# Substitutions in an antibody Fv against a bacterial antibiotic biosynthesis monooxygenase

Target, a bacterial antibiotic biosynthesis monooxygenase: MHTAFIRIKVRTDSAESVAAAMRALVAPTLAEQGCHVYSFYRDLDDPSLFLCFEQWASRADLDTHGSTAHVQAFLRAFGPVIERWESNHATTLTNEYDSCNEP

Starting Fv, numbered sequentially along each chain: VH: EVQLVQSGAEVKKPGESLKISCKGSGYSSRYYIFGWVRQMPGKGLEWMGIIYLGDLDTRYSPSFQGQVTISADKSITTAYLQWSSLKASDTAMYYCARWLQYSPHLYWGQGTLVTVSS VL: DIVMTQTPLSSPVTLGQPASISCRSSQSLLDDDGNNKLSWLQQRPGQPPRLLIYDASYRRSGVPDRFSGSGAGTDFTLKISRVEAEDVGVYYCMQLLEDIHTFGGGTKVEIK

Folding the sequences together gives this model.
């Protein structure tokens, strides 16, 4: 299981169009091989800051996601207004097997 | 905010090799491009080449093809510029930059001064 | 290879007066989405460049409104409505239509 947390800051006057485009990424991404979780969030204090939580069966599936037509189209259309993109990749601290043994 | 930290100034002799580095903070994105820019003393800025962190593909400006090697280690978000045999004409300030593909928002390193003299 | 030509090479200005810098590209910088892939950068002495204007006319956050960009296709202009002492430095246009970017030759702005 491969997890990613993404923070994306955009130009304020483009925030609504970016939000709509991010919503449109959800369905085609969930249909990709190995996608378990793919969800976007908007920061409560900064409406031009977006968060993404992703979980994939493998790192290779996440890498393939980056090459899909829908991700590449998003980057071409909105790259000019993306001011910051931060990615953190992680593994789960708890798995189903280990949760059975906790006090 | 992402900050790029370059390796320190270098004083070298002609014929020596050199590898300088540029490290980004935080976890790398496969959509990042790193680039290297030369500024010779009293001269303008010139792009040397770029590397795509997604597949480590490199591309060079024509005047730098075969003159330098650009590489990266995406596990530590670090790009490199290296010479196999330095010349006095390589004396310059070298900047790195990083940006998300298609984004105009470039983030710059502080520069690495390379001095090549006998 | 896209060649960027900047004029003038030097722009001495009286404090508080306007400055205007021109940039011409060897080919159109308009992309398929209708954006002009042209940036203006400022380099103060001893510092790395910094972005002022992107997509020909959009001011980066934190850049004073005395900086404005205009133009399309192959011809672009950066204007400083009232030059201040902190505006001294070298200004570059840069094309971003290709992933390997290219700079113009630079324009030195100085107070006379």
């Amino acid at each position: 299981m491969h997890t990613a947390f993404i923070r994306i800051k955009v130009r304020t006057d483009s925030a609504e169009s970016v939000a709509a485009a991010m919503r449109a990424l959800v369905a085609p991404t969930l249909a990709e091989q190995g996608c378990h979780v793919y969800s976007f969030y908007r920061d409560l204090d900064d409406p031009s800051l977006f968060l993404c939580f992703e979980q994939w069966a493998s790192r290779a599936d996440l890498d393939t996601h980056g090459s899909t037509a829908h991700v590449q189209a998003f980057l071409r259309a909105f790259g000019p207004v993306i001011e910051r993109w931060e990615s953190n990749h992680a593994t789960t601290l708890t798995n189903e097997y280990d949760s059975c043994n906790e006090p | 905010e992402v900050q790029l930290v370059q390796s320190g100034a270098e004083v070298k002799k002609p014929g020596e090799s050199l590898k300088i580095s540029c490290k980004g903070s935080g976890y790398s994105s496969r959509y990042y491009i790193f680039g290297w820019v030369r500024q010779m003393p009293g001269k303008g800025l010139e792009w040397m080449g770029i590397i795509y962190l997604g597949d480590l593909d490199t591309r060079y400006s024509p005047s730098f093809q075969g003159q330098v090697t650009i590489s990266a280690d995406k596990s530590i978000t670090t790009a490199y510029l290296q010479w196999s045999s330095l010349k006095a004409s390589d004396t310059a300030m070298y900047y790195c930059a990083r940006w998300l593909q298609y984004s105009p928002h470039l983030y710059w390193g502080q520069g690495t001064l390379v001095t090549v003299s006998s | 290879d896209i060649v960027m030509t900047q004029t003038p090479l030097s722009s001495p200005v009286t404090l508080g007066q306007p400055a205007s810098i021109s940039c011409r590209s060897s080919q159109s910088l308009l992309d398929d989405d209708g954006n002009n892939k042209l940036s203006w950068l400022q380099q103060r002495p001893g510092q790395p460049p910094r972005l002022l204007i992107y997509d020909a006319s959009y001011r980066r956050s934190g850049v004073p409104d005395r900086f404005s960009g205009s133009g399309a296709g192959t011809d672009f202009t950066l204007k400083i409505s009232r030059v201040e002492a902190e505006d001294v430095g070298v200004y570059y246009c840069m094309q971003l239509l290709e992933d390997i970017h290219t700079f113009g030759g630079g324009t030195k702005v100085e107070i006379k």

Nothing was measured at the bench; all structures and outcomes here are computed predictions.

## Trial 1: light-chain K37R

Light-chain K37R ranked better than the starting design and became the running best. In CDR-L1, lysine and arginine alike only grazed target P80, so the local contacts did not explain the gain. Elsewhere, heavy-chain R30 formed a salt bridge with target D63.

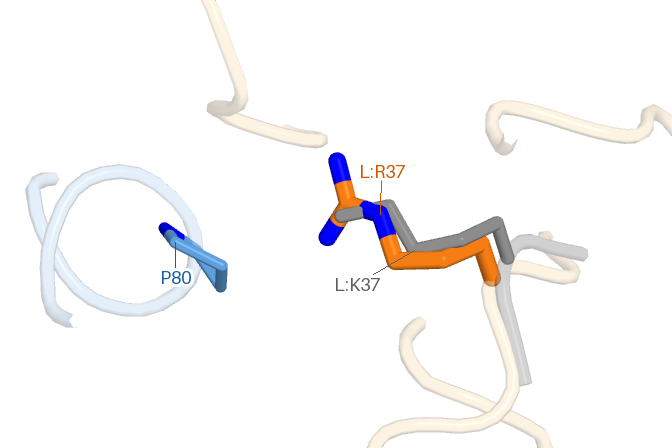
Light-chain K37R beside target P80, with the old side chain in gray, the new one in orange and the target in blue. In every panel, a dashed line is a polar contact in that particular model; the text follows the consensus of the predictions, so the two can differ.

## Trial 2: heavy-chain R30N

Heavy-chain R30N outperformed the running best in silico and was kept. The CDR-H1 arginine had packed against target D63 and formed a salt bridge with it. Asparagine hydrogen-bonded to D63 instead, while heavy-chain framework K74 took over the salt bridge, though it also came near the like charge of target R59. A short, neutral side chain may fit this target helix better than a long, positive one.

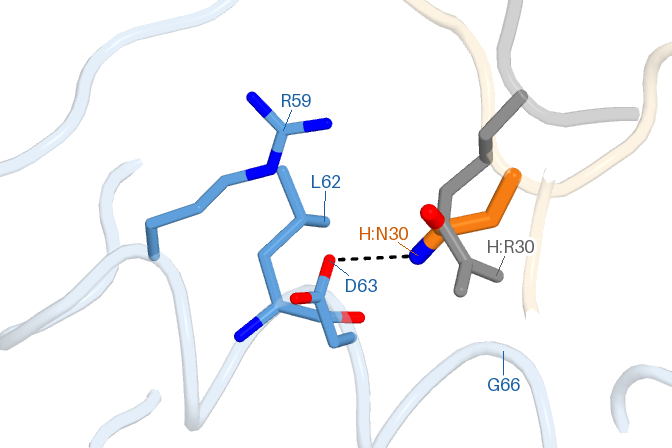
Heavy-chain R30N with target R59, L62, D63 and G66.

## Trial 3: heavy-chain S103W

With heavy-chain S103W, the design ranked far worse than the running best. The CDR-H3 serine had hydrogen-bonded to the backbone of target I82, and the variant could not be placed reliably. So close an approach to the backbone probably left no room for an indole ring.

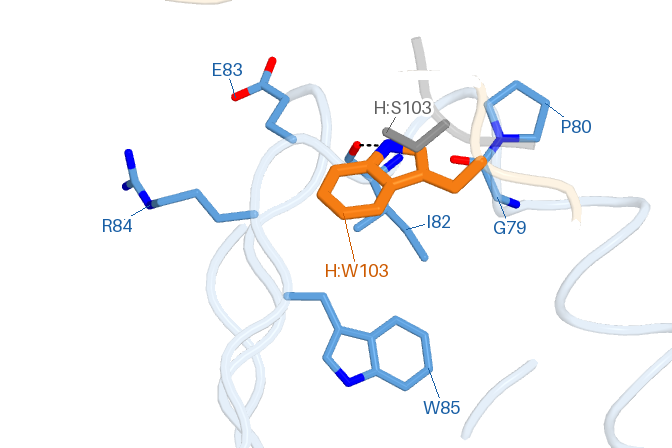
Heavy-chain S103W with target G79, P80 and I82 through W85.

## Trial 4: heavy-chain S28L + L100W

Heavy-chain S28L + L100W underperformed in silico by a wide margin. S28 in CDR-H1 had only brushed target R59 and H89, whereas L100 in CDR-H3 had nestled against target L75, I82 and W85. No dependable structure emerged. Crowding of that hydrophobic patch was a plausible cause, but neither substitution was tested alone.

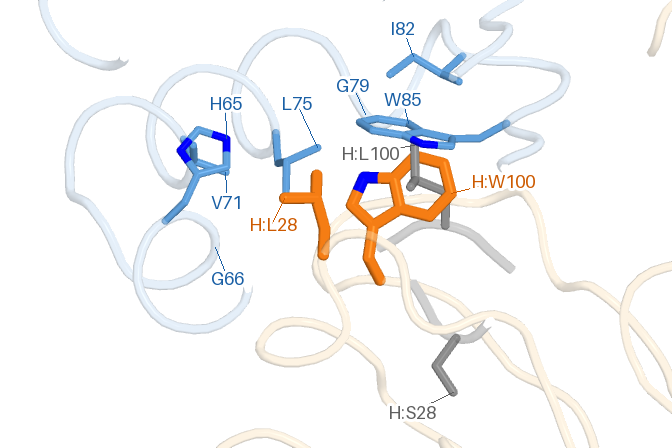
Heavy-chain S28L + L100W with target residues including V71, L75, I82 and W85.

## Trial 5: heavy-chain H105N + L106P

Heavy-chain H105N + L106P ranked better, and both CDR-H3 substitutions were carried forward. H105 had rested against target E83; asparagine kept that contact and added a hydrogen bond to its backbone. Neither leucine nor proline at 106 touched the target consistently. The amide may suit this target strand, and proline may stiffen the loop, but their contributions could not be separated.

Elsewhere on the heavy chain, Y27 gained packing and a hydrogen bond with target R59, and the hydrogen bond from N30 moved to the backbone of target D63. Heavy-chain Y32 lost its hydrogen bond to the backbone of target W85, and the charge of heavy-chain K74 no longer lay near target R59.

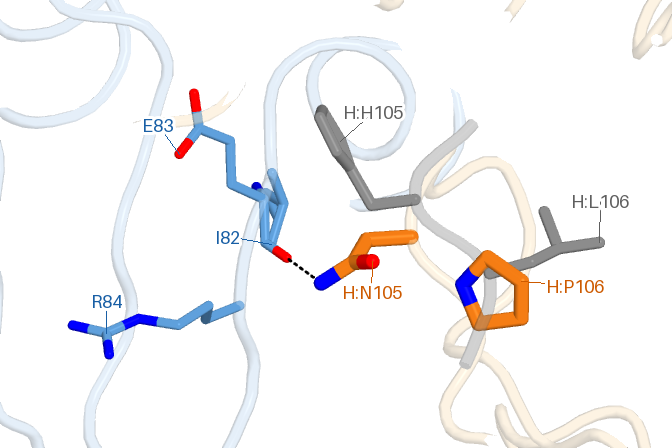
Heavy-chain H105N + L106P with target I82, E83 and R84.

## Trial 6: heavy-chain Y102D + light-chain Y58D

Combining heavy-chain Y102D + light-chain Y58D gave a design that ranked far worse than the running best. Y102 in CDR-H3 had lain across target L75, R76, G79 and P80. Y58 in CDR-L2 had packed against target R11 and hydrogen-bonded to target D13. The variant's placement was uncertain. Small, charged aspartates probably could not replace the aromatic surfaces, though either loss might have been responsible.

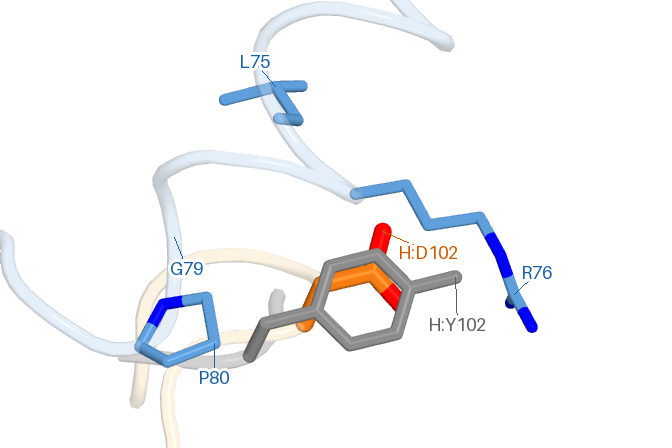
Heavy-chain Y102D with target L75, R76, G79 and P80.

## Trial 7: heavy-chain L100G

Heavy-chain L100G badly underperformed the running best in silico. Glycine removed the side chain that had met target L75, I82 and W85, and no trustworthy complex was predicted. This single substitution suggested that leucine mattered for filling the hydrophobic patch, although added loop flexibility could also have hurt.

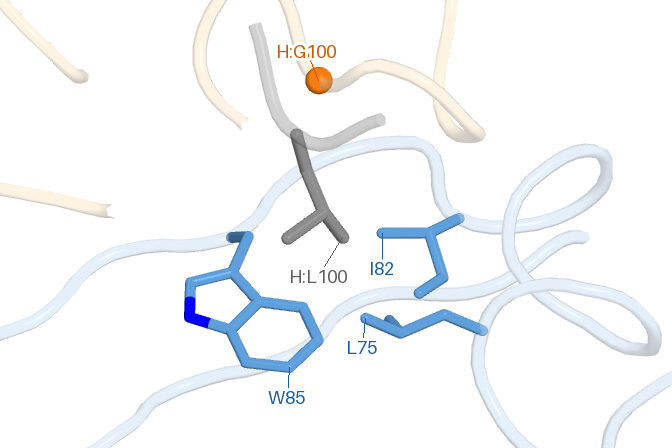
Heavy-chain L100G with target L75, I82 and W85.

## Trial 8: light-chain S61F

Light-chain S61F ranked about level with the running best and was not kept. This CDR-L2 position retained its backbone hydrogen bond to target E83 but traded the side-chain one for packing against target K9. A salt bridge between light-chain D33 and target R76 also disappeared. The gains and losses may have cancelled.

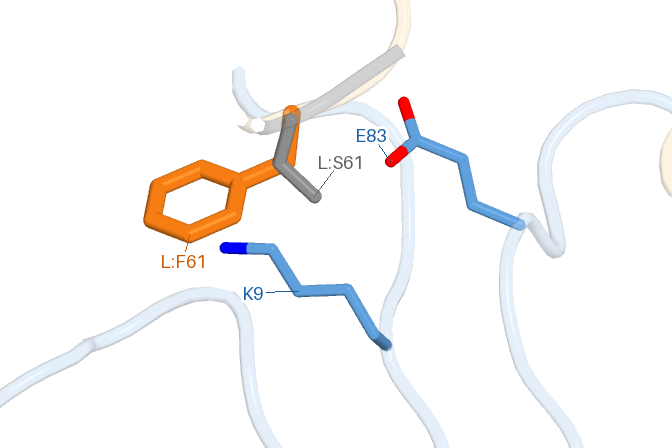
Light-chain S61F with target K9 and E83.

## Trial 9: heavy-chain N30S + Y102A

Heavy-chain N30S + Y102A ranked far worse. N30 had packed against target D63 and hydrogen-bonded to its backbone, while Y102 had covered target L75, R76, G79 and P80. Both replacements were smaller and may have fallen short of these partners, but the prediction was too uncertain to show new contacts, and neither change was isolated.

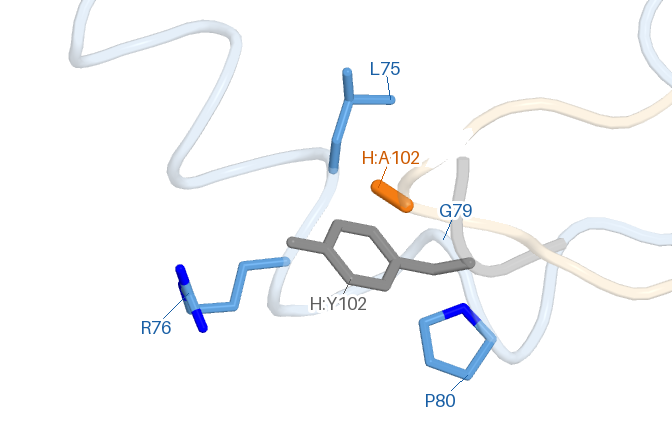
Heavy-chain Y102A with target L75, R76, G79 and P80.

## Trial 10: heavy-chain Q101F + light-chain Y58E

The pair heavy-chain Q101F + light-chain Y58E underperformed heavily in silico. Q101 in CDR-H3 had only skimmed target L75 and G79, and Y58 had engaged target R11 and D13. The variant found no reliable orientation. Phenylalanine may have crowded the loop, or glutamate may have sacrificed ring packing while bringing negative charge toward D13.

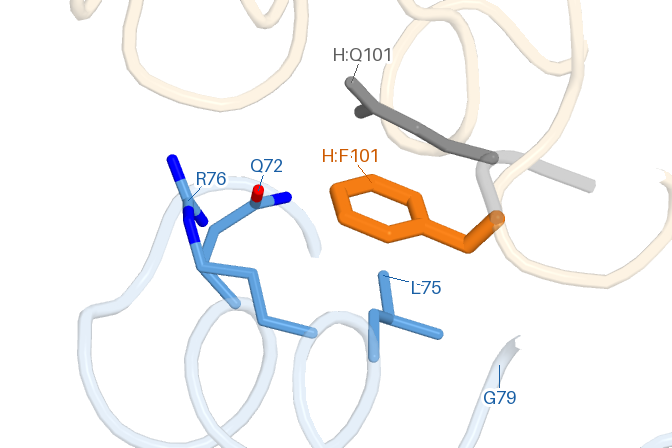
Heavy-chain Q101F with target Q72, L75, R76 and G79.

## Trial 11: heavy-chain N30K

On its own, heavy-chain N30K ranked far worse than the running best. Lysine gave up asparagine's hydrogen bond and packing with target D63 and leaned on target G66 instead. The salt bridge from light-chain D33 to target R76 was also lost. Together with the earlier arginine, this suggested that a short amide suited position 30 better than a long cation, despite the nearby acid.

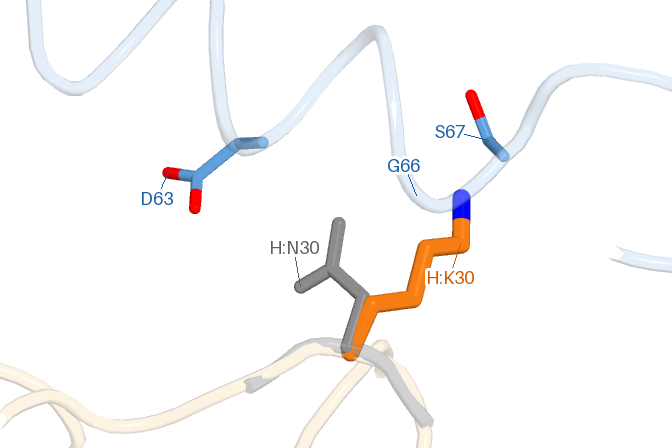
Heavy-chain N30K with target D63, G66 and S67.

## Trial 12: heavy-chain Q101T

Heavy-chain Q101T ranked worse, so glutamine stayed. Both residues made only glancing contact with target L75 and G79, which left the result unexplained locally. Farther away, the backbone of heavy-chain K74 lost a hydrogen bond to target R59. Threonine's branching near the backbone may have altered the shape of CDR-H3.

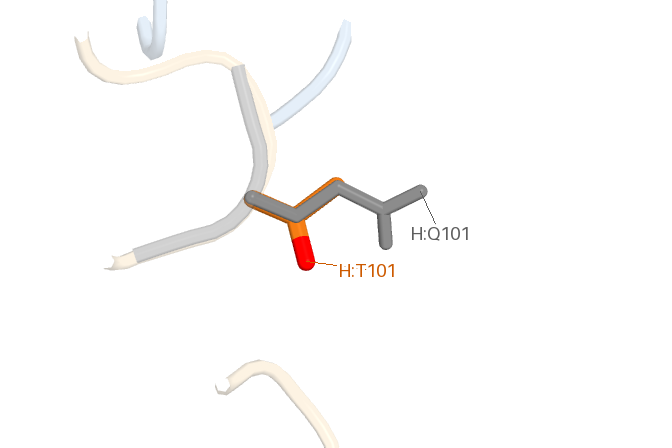
Heavy-chain Q101T, with no target residue near enough to be drawn.

## Trial 13: light-chain N35F

Light-chain N35F left the ranking essentially unchanged and was not adopted. The CDR-L1 asparagine had scarcely reached target P80, whereas phenylalanine packed against P80 and V81. That gain may have been offset by losing the backbone hydrogen bond from heavy-chain K74 to target R59 and the salt bridge from light-chain D33 to target R76.

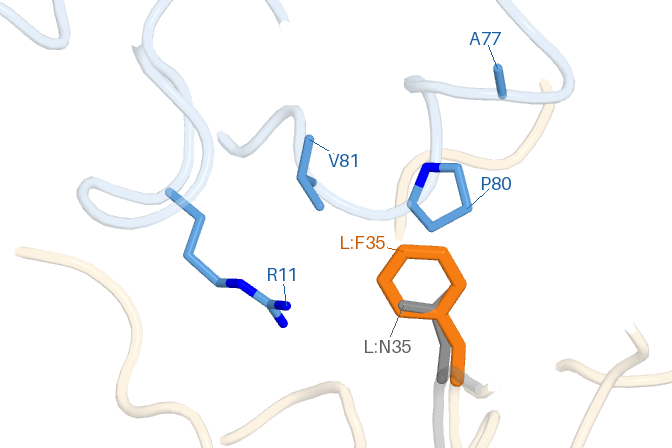
Light-chain N35F with target R11, A77, P80 and V81.

## Trial 14: heavy-chain Y31R

Heavy-chain Y31R roughly tied with the running best, which kept its tyrosine. At this CDR-H1 position, both residues packed against target G66, V71 and L75, so arginine's aliphatic stem probably stood in for the ring. Light-chain D33 again lost its salt bridge with target R76, without an evident penalty.

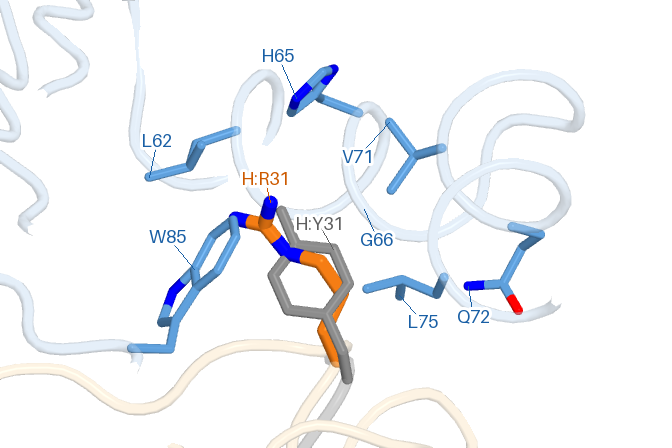
Heavy-chain Y31R with target residues including G66, V71, L75 and W85.

## Trial 15: heavy-chain Y102V + Y107E

Heavy-chain Y102V + Y107E ranked far worse than the running best. In CDR-H3, Y102 had spanned target L75, R76, G79 and P80, and Y107 had packed against and hydrogen-bonded to target E86. The new complex could not be modelled with confidence. Valine may have covered too little surface, or glutamate may have been repelled by E86.

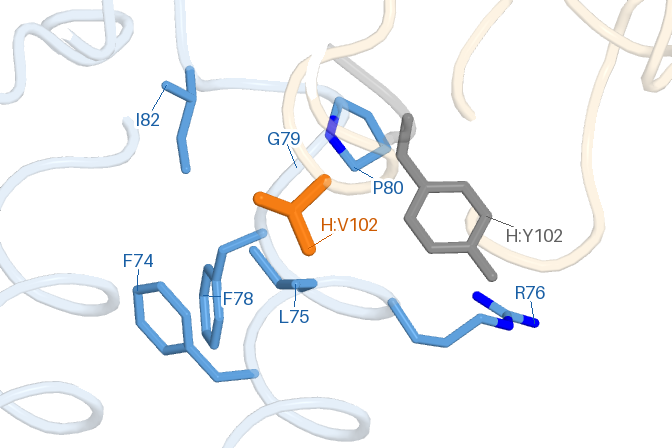
Heavy-chain Y102V, laid onto the earlier design's pose, with target residues including L75, R76, G79 and P80.

## The final design

The overall best came from trial 5 and carried light-chain K37R and heavy-chain R30N + H105N + L106P. It ranked far better than the start, and its interface was predicted with confidence.

Final sequence: VH: EVQLVQSGAEVKKPGESLKISCKGSGYSSNYYIFGWVRQMPGKGLEWMGIIYLGDLDTRYSPSFQGQVTISADKSITTAYLQWSSLKASDTAMYYCARWLQYSPNPYWGQGTLVTVSS VL: DIVMTQTPLSSPVTLGQPASISCRSSQSLLDDDGNNRLSWLQQRPGQPPRLLIYDASYRRSGVPDRFSGSGAGTDFTLKISRVEAEDVGVYYCMQLLEDIHTFGGGTKVEIK

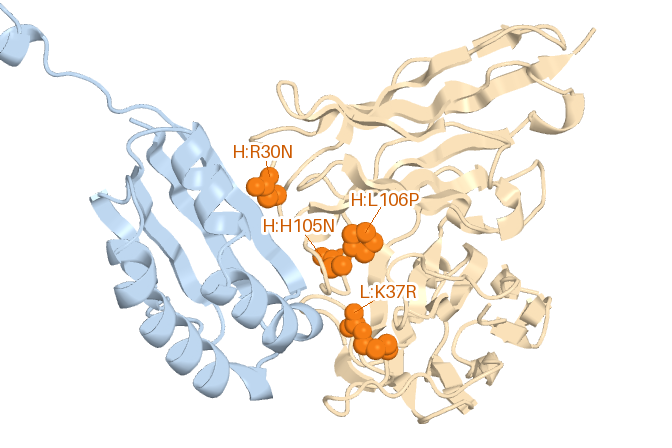
The whole final complex, with the target in pale blue, the binder in pale orange and side chains that differ from the start as orange spheres.

## What this target wants from a binder

The predictions favored a heavy-chain CDR-H3 that combined hydrophobic packing with hydrogen bonds to the target backbone. Single substitutions gave the clearest support for heavy-chain L100 against target L75, I82 and W85, and for small, polar heavy-chain S103 at the backbone of target I82. In CDR-H1, they favored asparagine at heavy-chain 30, facing target D63. Arginine was preferred to lysine at light-chain 37, beside target P80, for unclear reasons.

Paired substitutions gave less direct support for heavy-chain N105 with P106 near target E83. The same held for tyrosines at heavy-chain 102 across the helical surface around target R76, heavy-chain 107 at target E86, and light-chain 58 at target R11 and D13.

On the heavy chain, the predictions argued against long, positive residues at 30, glycine at 100, threonine at 101 and tryptophan's bulk at 103. Heavy-chain Y31R and phenylalanine at light-chain 35 or 61 were tolerated, but the extra packing from those phenylalanines brought no net gain in predicted binding.